Client: The target is a transglycosylase SLT domain-containing protein from the Patescibacteria group, possibly one domain of it: MSATILVESSGKPRAFNEKSRAAGLMQIRQIALEQVREAYPHERFSNNLFNPDNNIKVGVAYLTYLVEEYEIKNHDALAVSFSSGPIKGKRFSRKPTKNEYVHRIKKMIRLLTN

My starting antibody Fv is: VH: QVQLVQSGAEVKKPGESVKVSCKASGYSFLYYLIHWVRQAPGQGLEWMGWIDPSDGETQYNEKFKGRVTITADKSTSTAYMELSSLRSEDTAVYYCARLLRLSSYWGQGTTVTVSS VL: DIQMTQSPSSLSASVGDRVTITCKASQNIGSYVAWYQQKPGKAPKLLISSFNRLQSGVPSRFSGSGSGTDFTLTISSLQPEDFATYFCQQNNIDYSTFGQGTKVEIK

The predicted pose of the binder on its target:
């Protein structure tokens, strides 16, 4: 969780990505808030994604949602889910062609760095 | 408040095509697949395919190879299913649905009758 | 392709009976099993997701169990409003498959 916060926002609770409209410590998009509210209606999630406690609460709930709704557990697929949504993340994890492309890129990087 | 509202009943002749609409409301249309499922009289549910409204990607049941086309219009939040070269066995209720593991929402169904 | 085989195809039972409907997947599908109830003229209604997760508003007499390929829907004490057809479903990102259905008739 702490590493996710550092990677996404560099620890800045007011961080905002204008293009994706991701906000706060875990760079939460409005769609993630919508999805966790629908999935977990007994939990309270505020609209203020710049509040640190709420941002982390929504982010943790979204990770739980990705696992429960889509069985997305692979780290790369979770990253795609945060950036592009859970449908894209799930399709990333299940498409052999995309997996082969990612594997080829990683193999190329290893060759170039040795 | 998630709603899927389908177009009305259709009566068709063999060889014609039918196009059923599914208007979505109450949620962010581009972030969920829309599935199409049909049910012939007295029969079970038969999955036809889905569309990702964000990019138009589709997946079809091979049984309908070449006869089914699923599309979506982002601007109206509406999905469409077109079935061509209709046969009497295509007589069914056609549903659009948002099918997820934690929830599902179904349209009211569209009866398509194919009679000679 | 994954096939879902449901049994029995129909059954008759009295109010208060315990009813069990089984569903077998042609290959291991993990926990991606849902159970639906459908009444005549209506769209299917989700009862149980993830093989054993009861949906909100569904009476506690409904339960699901199973693993891998073999799944069961149980109605612990059948009520008059439970007259319906029941379907199991597997759903993955690539496609969805439904069982043939089980018609439950009240004596």
């Amino acid at each position: 969780m702490s590493a996710t916060i550092l990677v996404e926002s560099s620890g800045k609770p007011r961080a905002f990505n204008e293009k994706s409209r991701a906000a706060g410590l875990m760079q939460i998009r409005q769609i993630a808030l919508e999805q966790v509210r629908e999935a977990y209606p007994h939990e309270r999630f505020s609209n203020n994604l710049f509040n640190p406690d709420n941002n982390i609460k929504v982010g943790v709930a979204y990770l739980t949602y990705l696992v429960e709704e889509y069985e997305i557990k692979n780290h790369d697929a979770l990253a795609v889910s945060f950036s592009s949504g859970p449908i894209k993340g799930k399709r990333f994890s299940r498409k052999p062609t995309k997996n082969e492309y990612v594997h080829r890129i990683k193999k190329m990087i290893r060759l170039l760095t040795n | 408040q998630v709603q899927l509202v389908q177009s009305g009943a259709e009566v068709k002749k063999p060889g014609e095509s039918v196009k059923v609409s599914c208007k979505a409301s109450g949620y962010s249309f581009l972030y969920y697949l829309i599935h199409w499922v049909r049910q012939a009289p007295g029969q079970g549910l038969e999955w036809m395919g889905w569309i990702d409204p964000s990019d138009g990607e589709t997946q079809y049941n091979e049984k309908f190879k070449g006869r089914v086309t699923i599309t979506a219009d982002k601007s109206t939040s509406t999905a469409y299913m077109e079935l061509s070269s209709l046969r009497s066995e295509d007589t069914a209720v056609y549903y659009c649905a948002r099918l997820l593991r934690l929830s599902s929402y179904w349209g009211q169904g569209t009866t398509v009758t194919v009679s000679s | 392709d994954i096939q879902m085989t449901q049994s029995p195809s129909s059954l008759s039972a009295s109010v208060g009976d315990r009813v069990t409907i089984t569903c077998k997947a042609s290959q291991n599908i993990g926990s991606y099993v849902a159970w639906y109830q459908q009444k005549p003229g209506k769209a299917p209604k989700l009862l149980i997701s993830s093989f054993n997760r009861l949906q909100s508003g569904v009476p506690s007499r409904f339960s699901g169990s199973g693993s891998g390929t073999d799944f069961t829907l149980t109605i612990s004490s059948l009520q008059p409003e439970d007259f319906a057809t029941y379907f199991c479903q597997q759903n993955n990102i690539d496609y969805s498959t439904f069982g043939q259905g089980t018609k439950v008739e009240i004596k």

Where do they meet?

Consultant: The site is mostly helical, with acidic patches (Glu34, Glu38, Glu68, Glu69, Glu71), a basic stretch (Lys88, Lys90, Arg91, Arg94) and packing surfaces at Ile31, Tyr70 and Ile87. Antibody residues are marked VH or VL, numbered sequentially along each chain; unmarked ones are the target's. All structures and binding effects here are predictions, not experimental findings.

Client: What about VH Tyr32 to Leu with VH Leu100 to Asp? The tyrosine rests on Gln35, the leucine on Glu69 and Tyr70.

Consultant: This candidate is far inferior to the start by the score, with no reliable pose. Aspartate beside Glu69 may be repelled.

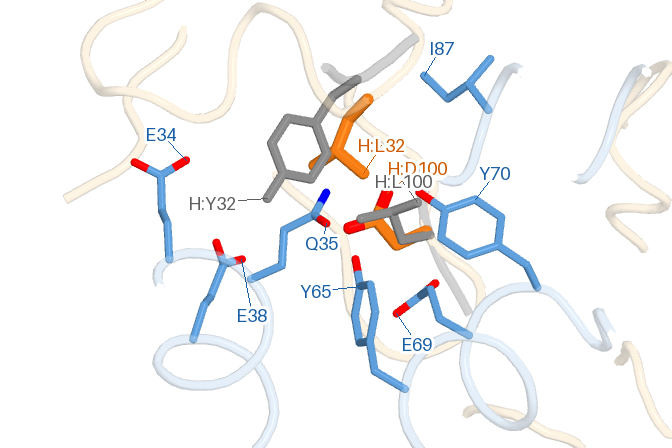
VH Tyr32 to Leu and VH Leu100 to Asp, overlaid on the earlier pose near Gln35 and Glu69, with old side chains gray, new ones orange and target residues blue. Dashes in these pictures mark polar contacts in a single prediction; only those that persist from model to model count as bonds in the text.

Client: And VH Tyr31 to Asp with VL Tyr32 to Ile? These rings lie against Ile31 and Glu71, respectively.

Consultant: The pair is predicted to be severely damaging, leaving the placement uncertain. Aspartate probably suits the hydrophobic Ile31 poorly.

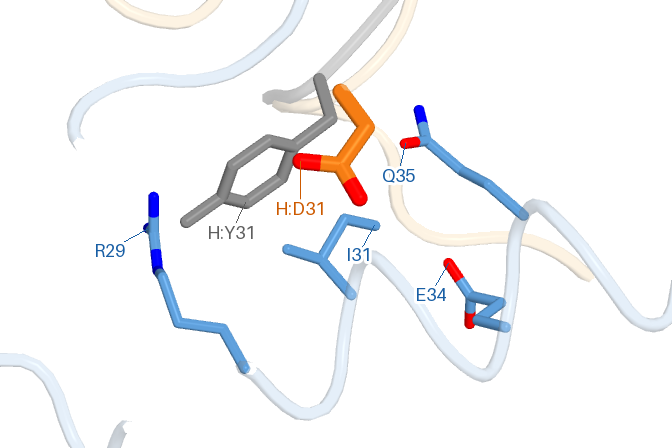
VH Tyr31 to Asp, overlaid on the earlier pose near Ile31 and Glu34.

Client: Take VH Tyr27 to Phe and VL Ser56 to Ile. Neither original makes steady contact.

Consultant: Predicted binding is tighter, making this the running best. VL Ile56 packs against Pro41, plausibly adding hydrophobic contact, while VH Phe27 grazes Glu34. VH Tyr31 also reaches Gly85, and VH Tyr32 hydrogen-bonds to Glu34.

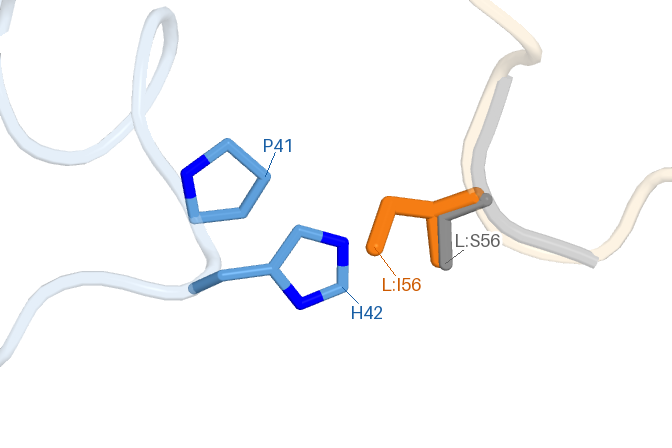
VL Ser56 to Ile near Pro41 and His42, with the old binder overlaid on the new pose.

Client: Consider VH Phe27 to Leu, VH Asp55 to Leu, VH Leu100 to Ile and VH Ser103 to Trp. In order, the originals graze Glu34, pair with Arg91, rest on Glu69 and brush Glu38.

Consultant: By the score, that falls far below the running best. No dependable pose emerges; removing the acid facing Arg91 is one possible cause.

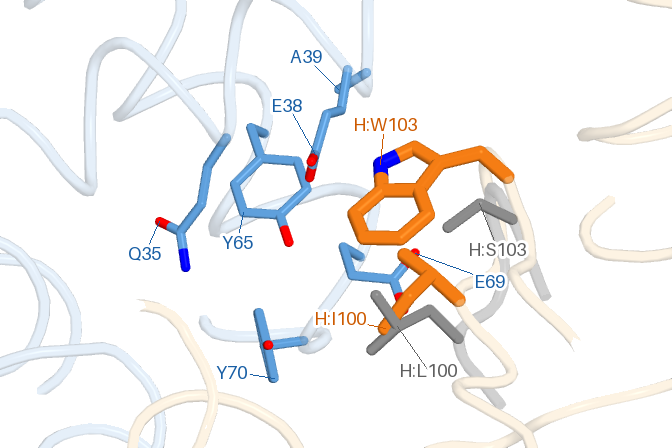
VH Leu100 to Ile and VH Ser103 to Trp near Glu38 and Glu69.

Client: What of VH Ser28 to Lys and VH Tyr105 to Ile? The serine hydrogen-bonds to Glu34; the tyrosine skims Glu38.

Consultant: Weaker binding is predicted. VH Lys28 forms a salt bridge with Glu34 and touches Ile31, but VH Ile105 has no steady partner. VH Tyr31 loses Gly85 and VH Tyr32 its bond to Glu34, which may outweigh the new bridge.

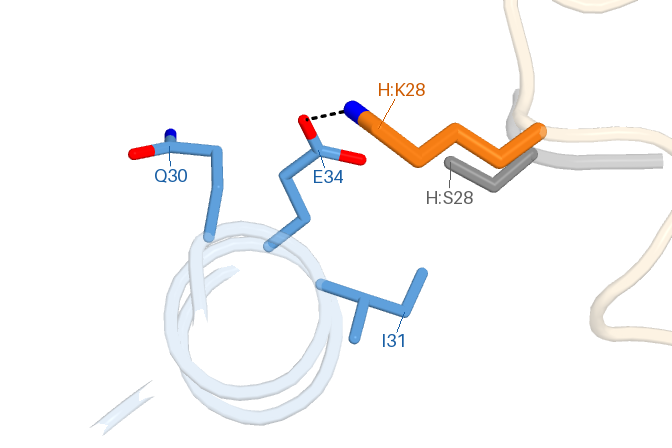
VH Ser28 to Lys near Ile31 and Glu34.

Client: Suppose VH Tyr31 goes to Gly and VH Asp52 to Leu. The ring covers Ile31 and Gly85, and the acid pairs with Arg91.

Consultant: The candidate is inferior by the score. VH Gly31 scarcely reaches Ile31, VH Leu52 settles on Ile87, and VH Ser54 loses its hydrogen bond to Lys88. The new packing apparently cannot repay those losses.

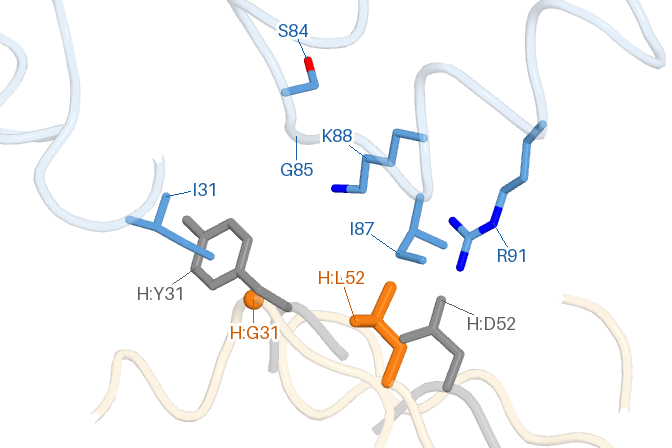
VH Tyr31 to Gly and VH Asp52 to Leu near Ile31, Ile87 and Arg91.

Client: How about VH Asp52 to Ile, again replacing Arg91's partner, with VL Ile93 to Met, where the isoleucine meets Tyr70?

Consultant: It is predicted to bind more weakly. VL Met93 keeps Tyr70 and VH Ile52 meets Ile87, but the VH Ser54 bond to Lys88 and VH Tyr31 contact with Gly85 disappear. An aliphatic residue at VH 52 seems poor compensation for the salt bridge.

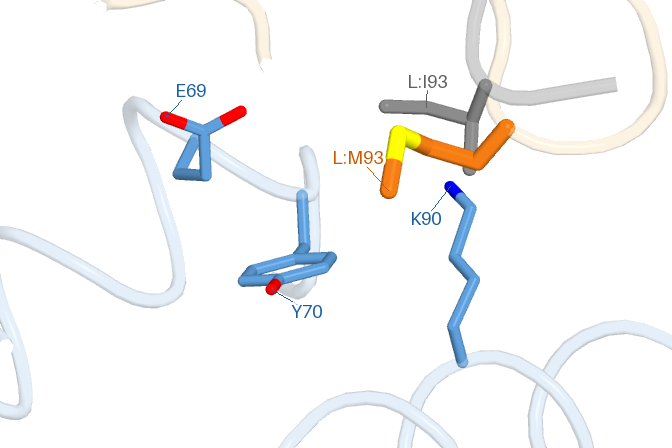
VL Ile93 to Met near Tyr70 and Lys90.

Client: And VH Ser54 to Val with VH Leu100 to Ile? The serine bonds to Lys88; the leucine lies on Glu69.

Consultant: Heavy damage is predicted, without a trustworthy pose. Valine cannot make that hydrogen bond, and isoleucine's branching near the backbone may fit badly.

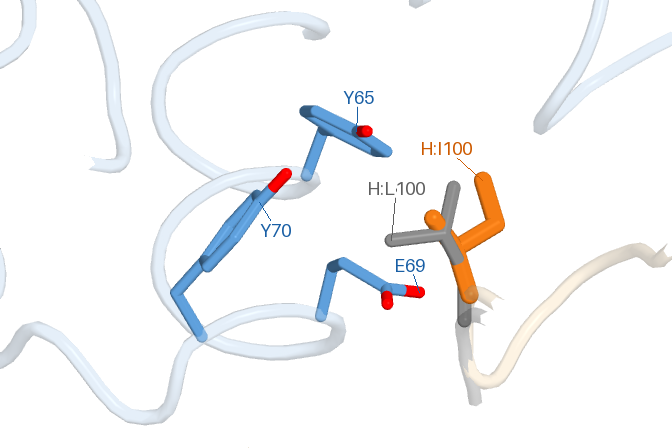
VH Leu100 to Ile near Tyr65, Glu69 and Tyr70.

Client: What happens with VH Tyr31 to Val and VL Ile93 to Ser? The first touches Ile31 and Gly85, the second Tyr70.

Consultant: The score marks it as inferior. VH Val31 retains only Ile31, VL Ser93 just brushes Tyr70 and Lys90, and VH Tyr32 loses its bond to Glu34. Both smaller residues probably cover too little surface.

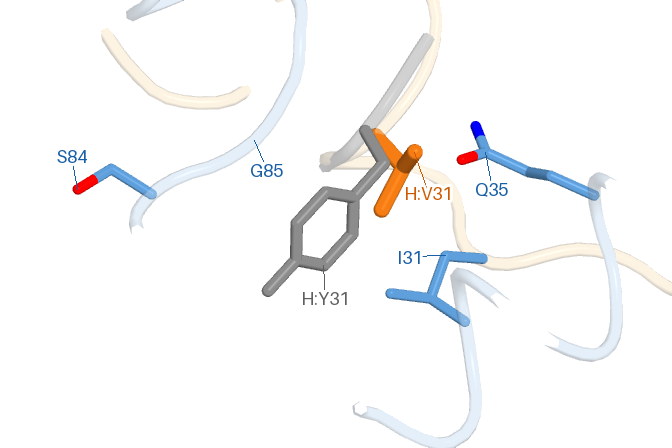
VH Tyr31 to Val near Ile31 and Gly85.

Client: Consider VH Tyr32 to Lys and VL Tyr32 to Arg. The VH ring engages Glu34 and Gln35; the VL ring skims Glu68 and Glu71.

Consultant: Predicted binding is much weaker, and the pose is unresolved. Complementary charge alone seems no replacement for the rings' shape.

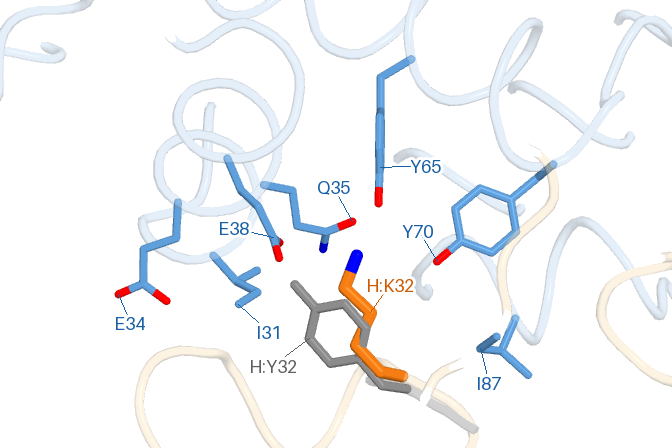
VH Tyr32 to Lys near Glu34, Gln35 and Glu38.

Client: Now VH Phe27 to Trp, VH Tyr31 to Ser, VH Ser54 to Pro and VH Asp55 to Glu. The originals meet Glu34 lightly, Ile31 and Gly85, Lys88, and Arg91, respectively.

Consultant: Together they are predicted to be very damaging. With no credible pose, blame is unclear, though serine lacks the ring's reach and proline may distort the loop.

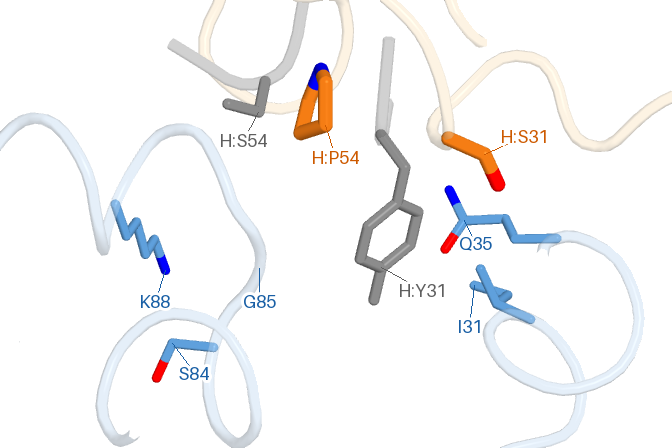
VH Tyr31 to Ser and VH Ser54 to Pro near Ile31, Gly85 and Lys88.

Client: What about VH Tyr31 to Gln, VH Tyr32 to Glu, VH Ser54 to His and VH Arg98 to Asp? The tyrosines cover Ile31, Gly85, Glu34 and Gln35; the serine bonds to Lys88, the arginine to Glu38.

Consultant: That is far inferior by the score, with no settled pose. New acids facing Glu34 and Glu38 would likely be repelled.

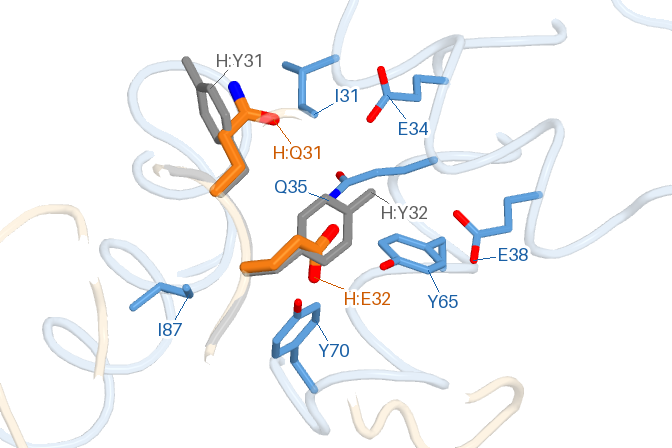
VH Tyr31 to Gln and VH Tyr32 to Glu, overlaid on the earlier pose near Ile31, Glu34 and Gln35.

Client: Take VH Phe27 to Lys, VH Arg98 to Tyr, VH Leu100 to Lys and VL Ile93 to Leu. In order, these now graze Glu34, pair with Glu38, and touch Glu69 and Tyr70.

Consultant: The candidate is predicted to bind far more weakly. VH Lys100 takes over the Glu38 salt bridge, bonds to Tyr65 and keeps Glu69, while VL Leu93 meets Tyr70 and Glu71. However, VH Lys27 and VH Tyr98 lack steady partners, and VH Ser28 and VH Tyr32 release Glu34. That loosening may outweigh the gains.

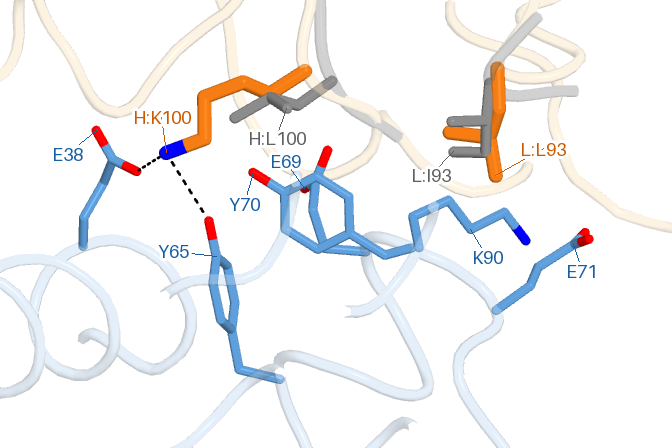
VL Ile93 to Leu and VH Leu100 to Lys near Glu38, Tyr65, Glu69 and Tyr70.

Client: And VH Tyr32 to Ser with VL Asp94 to Ser? The ring engages Glu34 and Gln35; the acid pairs with Arg94.

Consultant: A large drop in binding is predicted, with no convincing pose. Serine presumably supplies neither the bulk nor the charge it replaces.

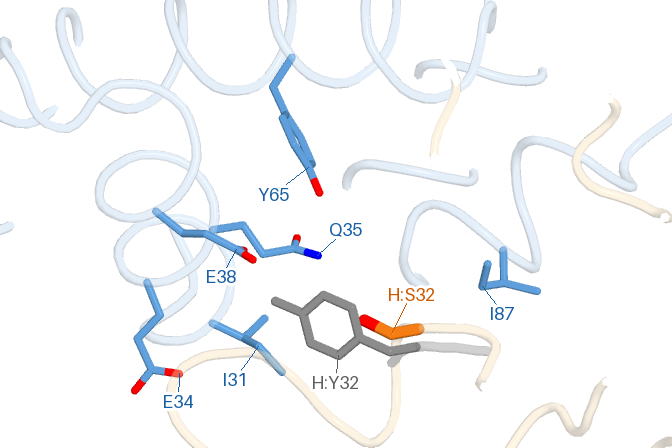
VH Tyr32 to Ser near Glu34 and Gln35.

Client: Suppose VH Tyr31 goes to Gln, VH Asp52 to Arg, VH Asp55 to Leu and VH Ser103 to Ala. The ring covers Ile31 and Gly85, both acids pair with Arg91, and the serine brushes Glu38.

Consultant: By the score it is greatly inferior, and its placement is unreliable. Removing both acids and adding arginine probably turns attraction to Arg91 into repulsion.

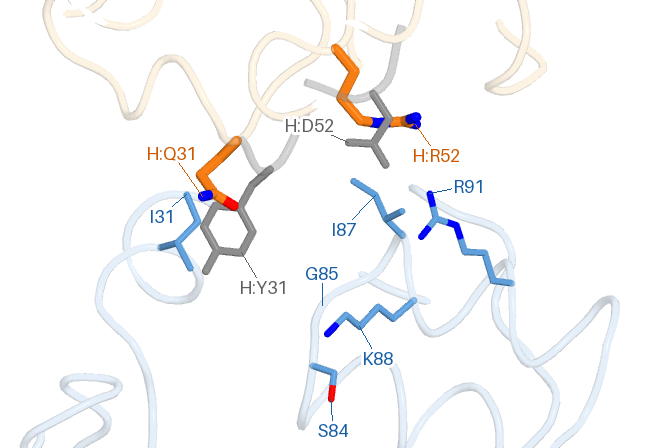
VH Tyr31 to Gln and VH Asp52 to Arg near Ile31, Lys88 and Arg91.

Client: What of VH Asp52 to Trp, VH Ser54 to Asp, VH Asp55 to Glu and VL Ile93 to Phe? The acids pair with Arg91, the serine bonds to Lys88, and the isoleucine meets Tyr70.

Consultant: This set is predicted to be advantageous and becomes the running best. VH Trp52 spreads over Ile87, Lys88 and Arg91, and VL Phe93 over Tyr70, Lys90 and Arg94. VH Glu55 preserves the Arg91 salt bridge, while VH Asp54 only grazes Lys88. Broad rings may suit long basic side chains, though no substitution can take sole credit.

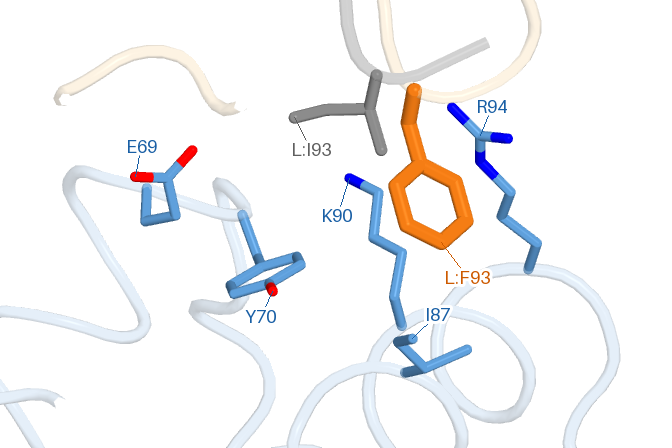
VL Ile93 to Phe near Tyr70, Ile87, Lys90 and Arg94.

Client: How about VH Ser103 to Thr and VL Asn52 to Gly? The serine skims Glu38; the asparagine has no steady contact.

Consultant: It is superior by the score, so both substitutions join the running best. VH Thr103 hydrogen-bonds to Glu38 and packs against it, plausibly helped by its added methyl. VH Tyr105 also meets Glu38 and VL Phe51 meets Glu68, though hydrogen bonds to Gln35 and Ala39 vanish. VL Gly52 makes no steady contact, so any effect is probably indirect.

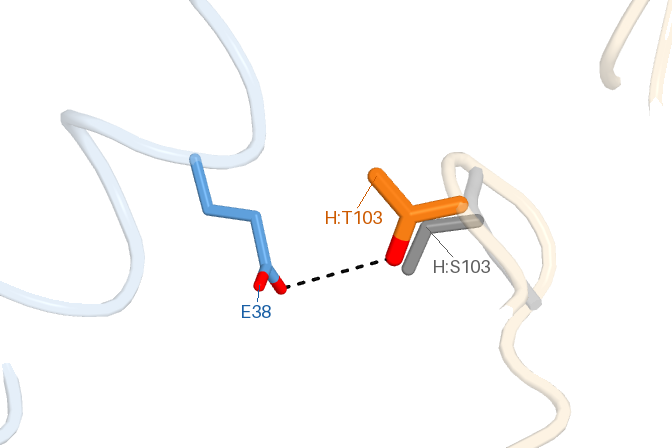
VH Ser103 to Thr beside Glu38.

Client: And VH Leu33 to Val with VH Arg101 to Ser? The leucine rests on Ile87; the arginine holds Glu69 and pairs with Glu71.

Consultant: Much weaker binding is predicted. VH Ser101 adds hydrogen bonding to Glu69 but forfeits the Glu71 salt bridge, and VH Val33 hardly reaches Ile87. VH Tyr31 also loses Arg29 and Gly85. Both replacements are probably too short.

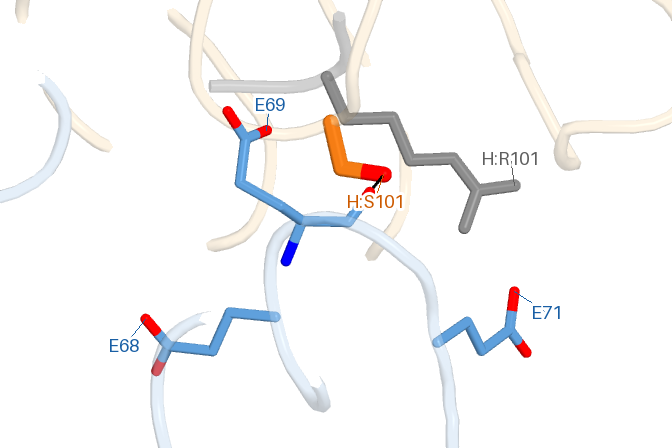
VH Arg101 to Ser near Glu69 and Glu71.

Client: Which design is best overall?

Consultant: The one carrying VH Phe27, Trp52, Asp54, Glu55 and Thr103 with VL Gly52, Ile56 and Phe93. Its modelled interface is confident, and it is far superior to the start by the score: VH: QVQLVQSGAEVKKPGESVKVSCKASGFSFLYYLIHWVRQAPGQGLEWMGWIWPDEGETQYNEKFKGRVTITADKSTSTAYMELSSLRSEDTAVYYCARLLRLTSYWGQGTTVTVSS VL: DIQMTQSPSSLSASVGDRVTITCKASQNIGSYVAWYQQKPGKAPKLLISSFGRLQIGVPSRFSGSGSGTDFTLTISSLQPEDFATYFCQQNNFDYSTFGQGTKVEIK

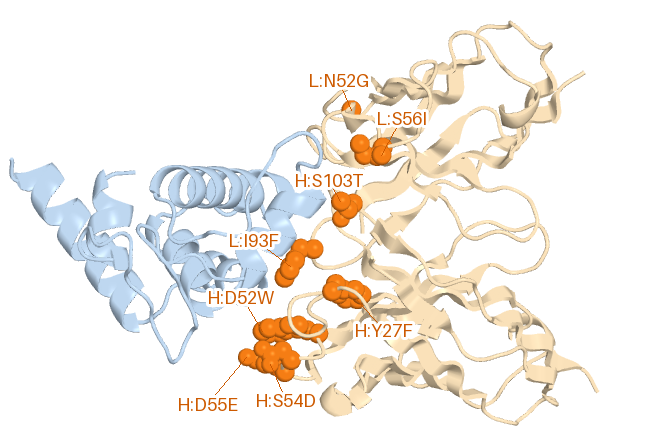
The final complex, target pale blue and binder pale orange, with side chains changed from the start as orange spheres.

Client: So what does this target want?

Consultant: The predictions favor aromatic coverage: VH Tyr31 on Ile31, VH Tyr32 at Glu34 and Gln35, VH Trp52 across Ile87, Lys88 and Arg91, and VL Phe93 between Tyr70 and Arg94. They favor opposite charges, with VH Glu55 and VH Glu57 at Arg91, VL Asp94 at Arg94, VH Arg98 at Glu38, VH Arg101 at Glu71 and VL Arg53 at Glu68. Small hydroxyl residues, VH Ser28 and VH Thr103, suit Glu34 and Glu38, while VH Leu33, VH Leu100, VH Leu102 and VL Ile56 supply aliphatic packing.

They disfavor replacing VH Tyr31, VH Tyr32 or VH Leu100, shortening contacting side chains, and setting like charges together. Since substitutions always come in groups here, each single-position preference remains an inference.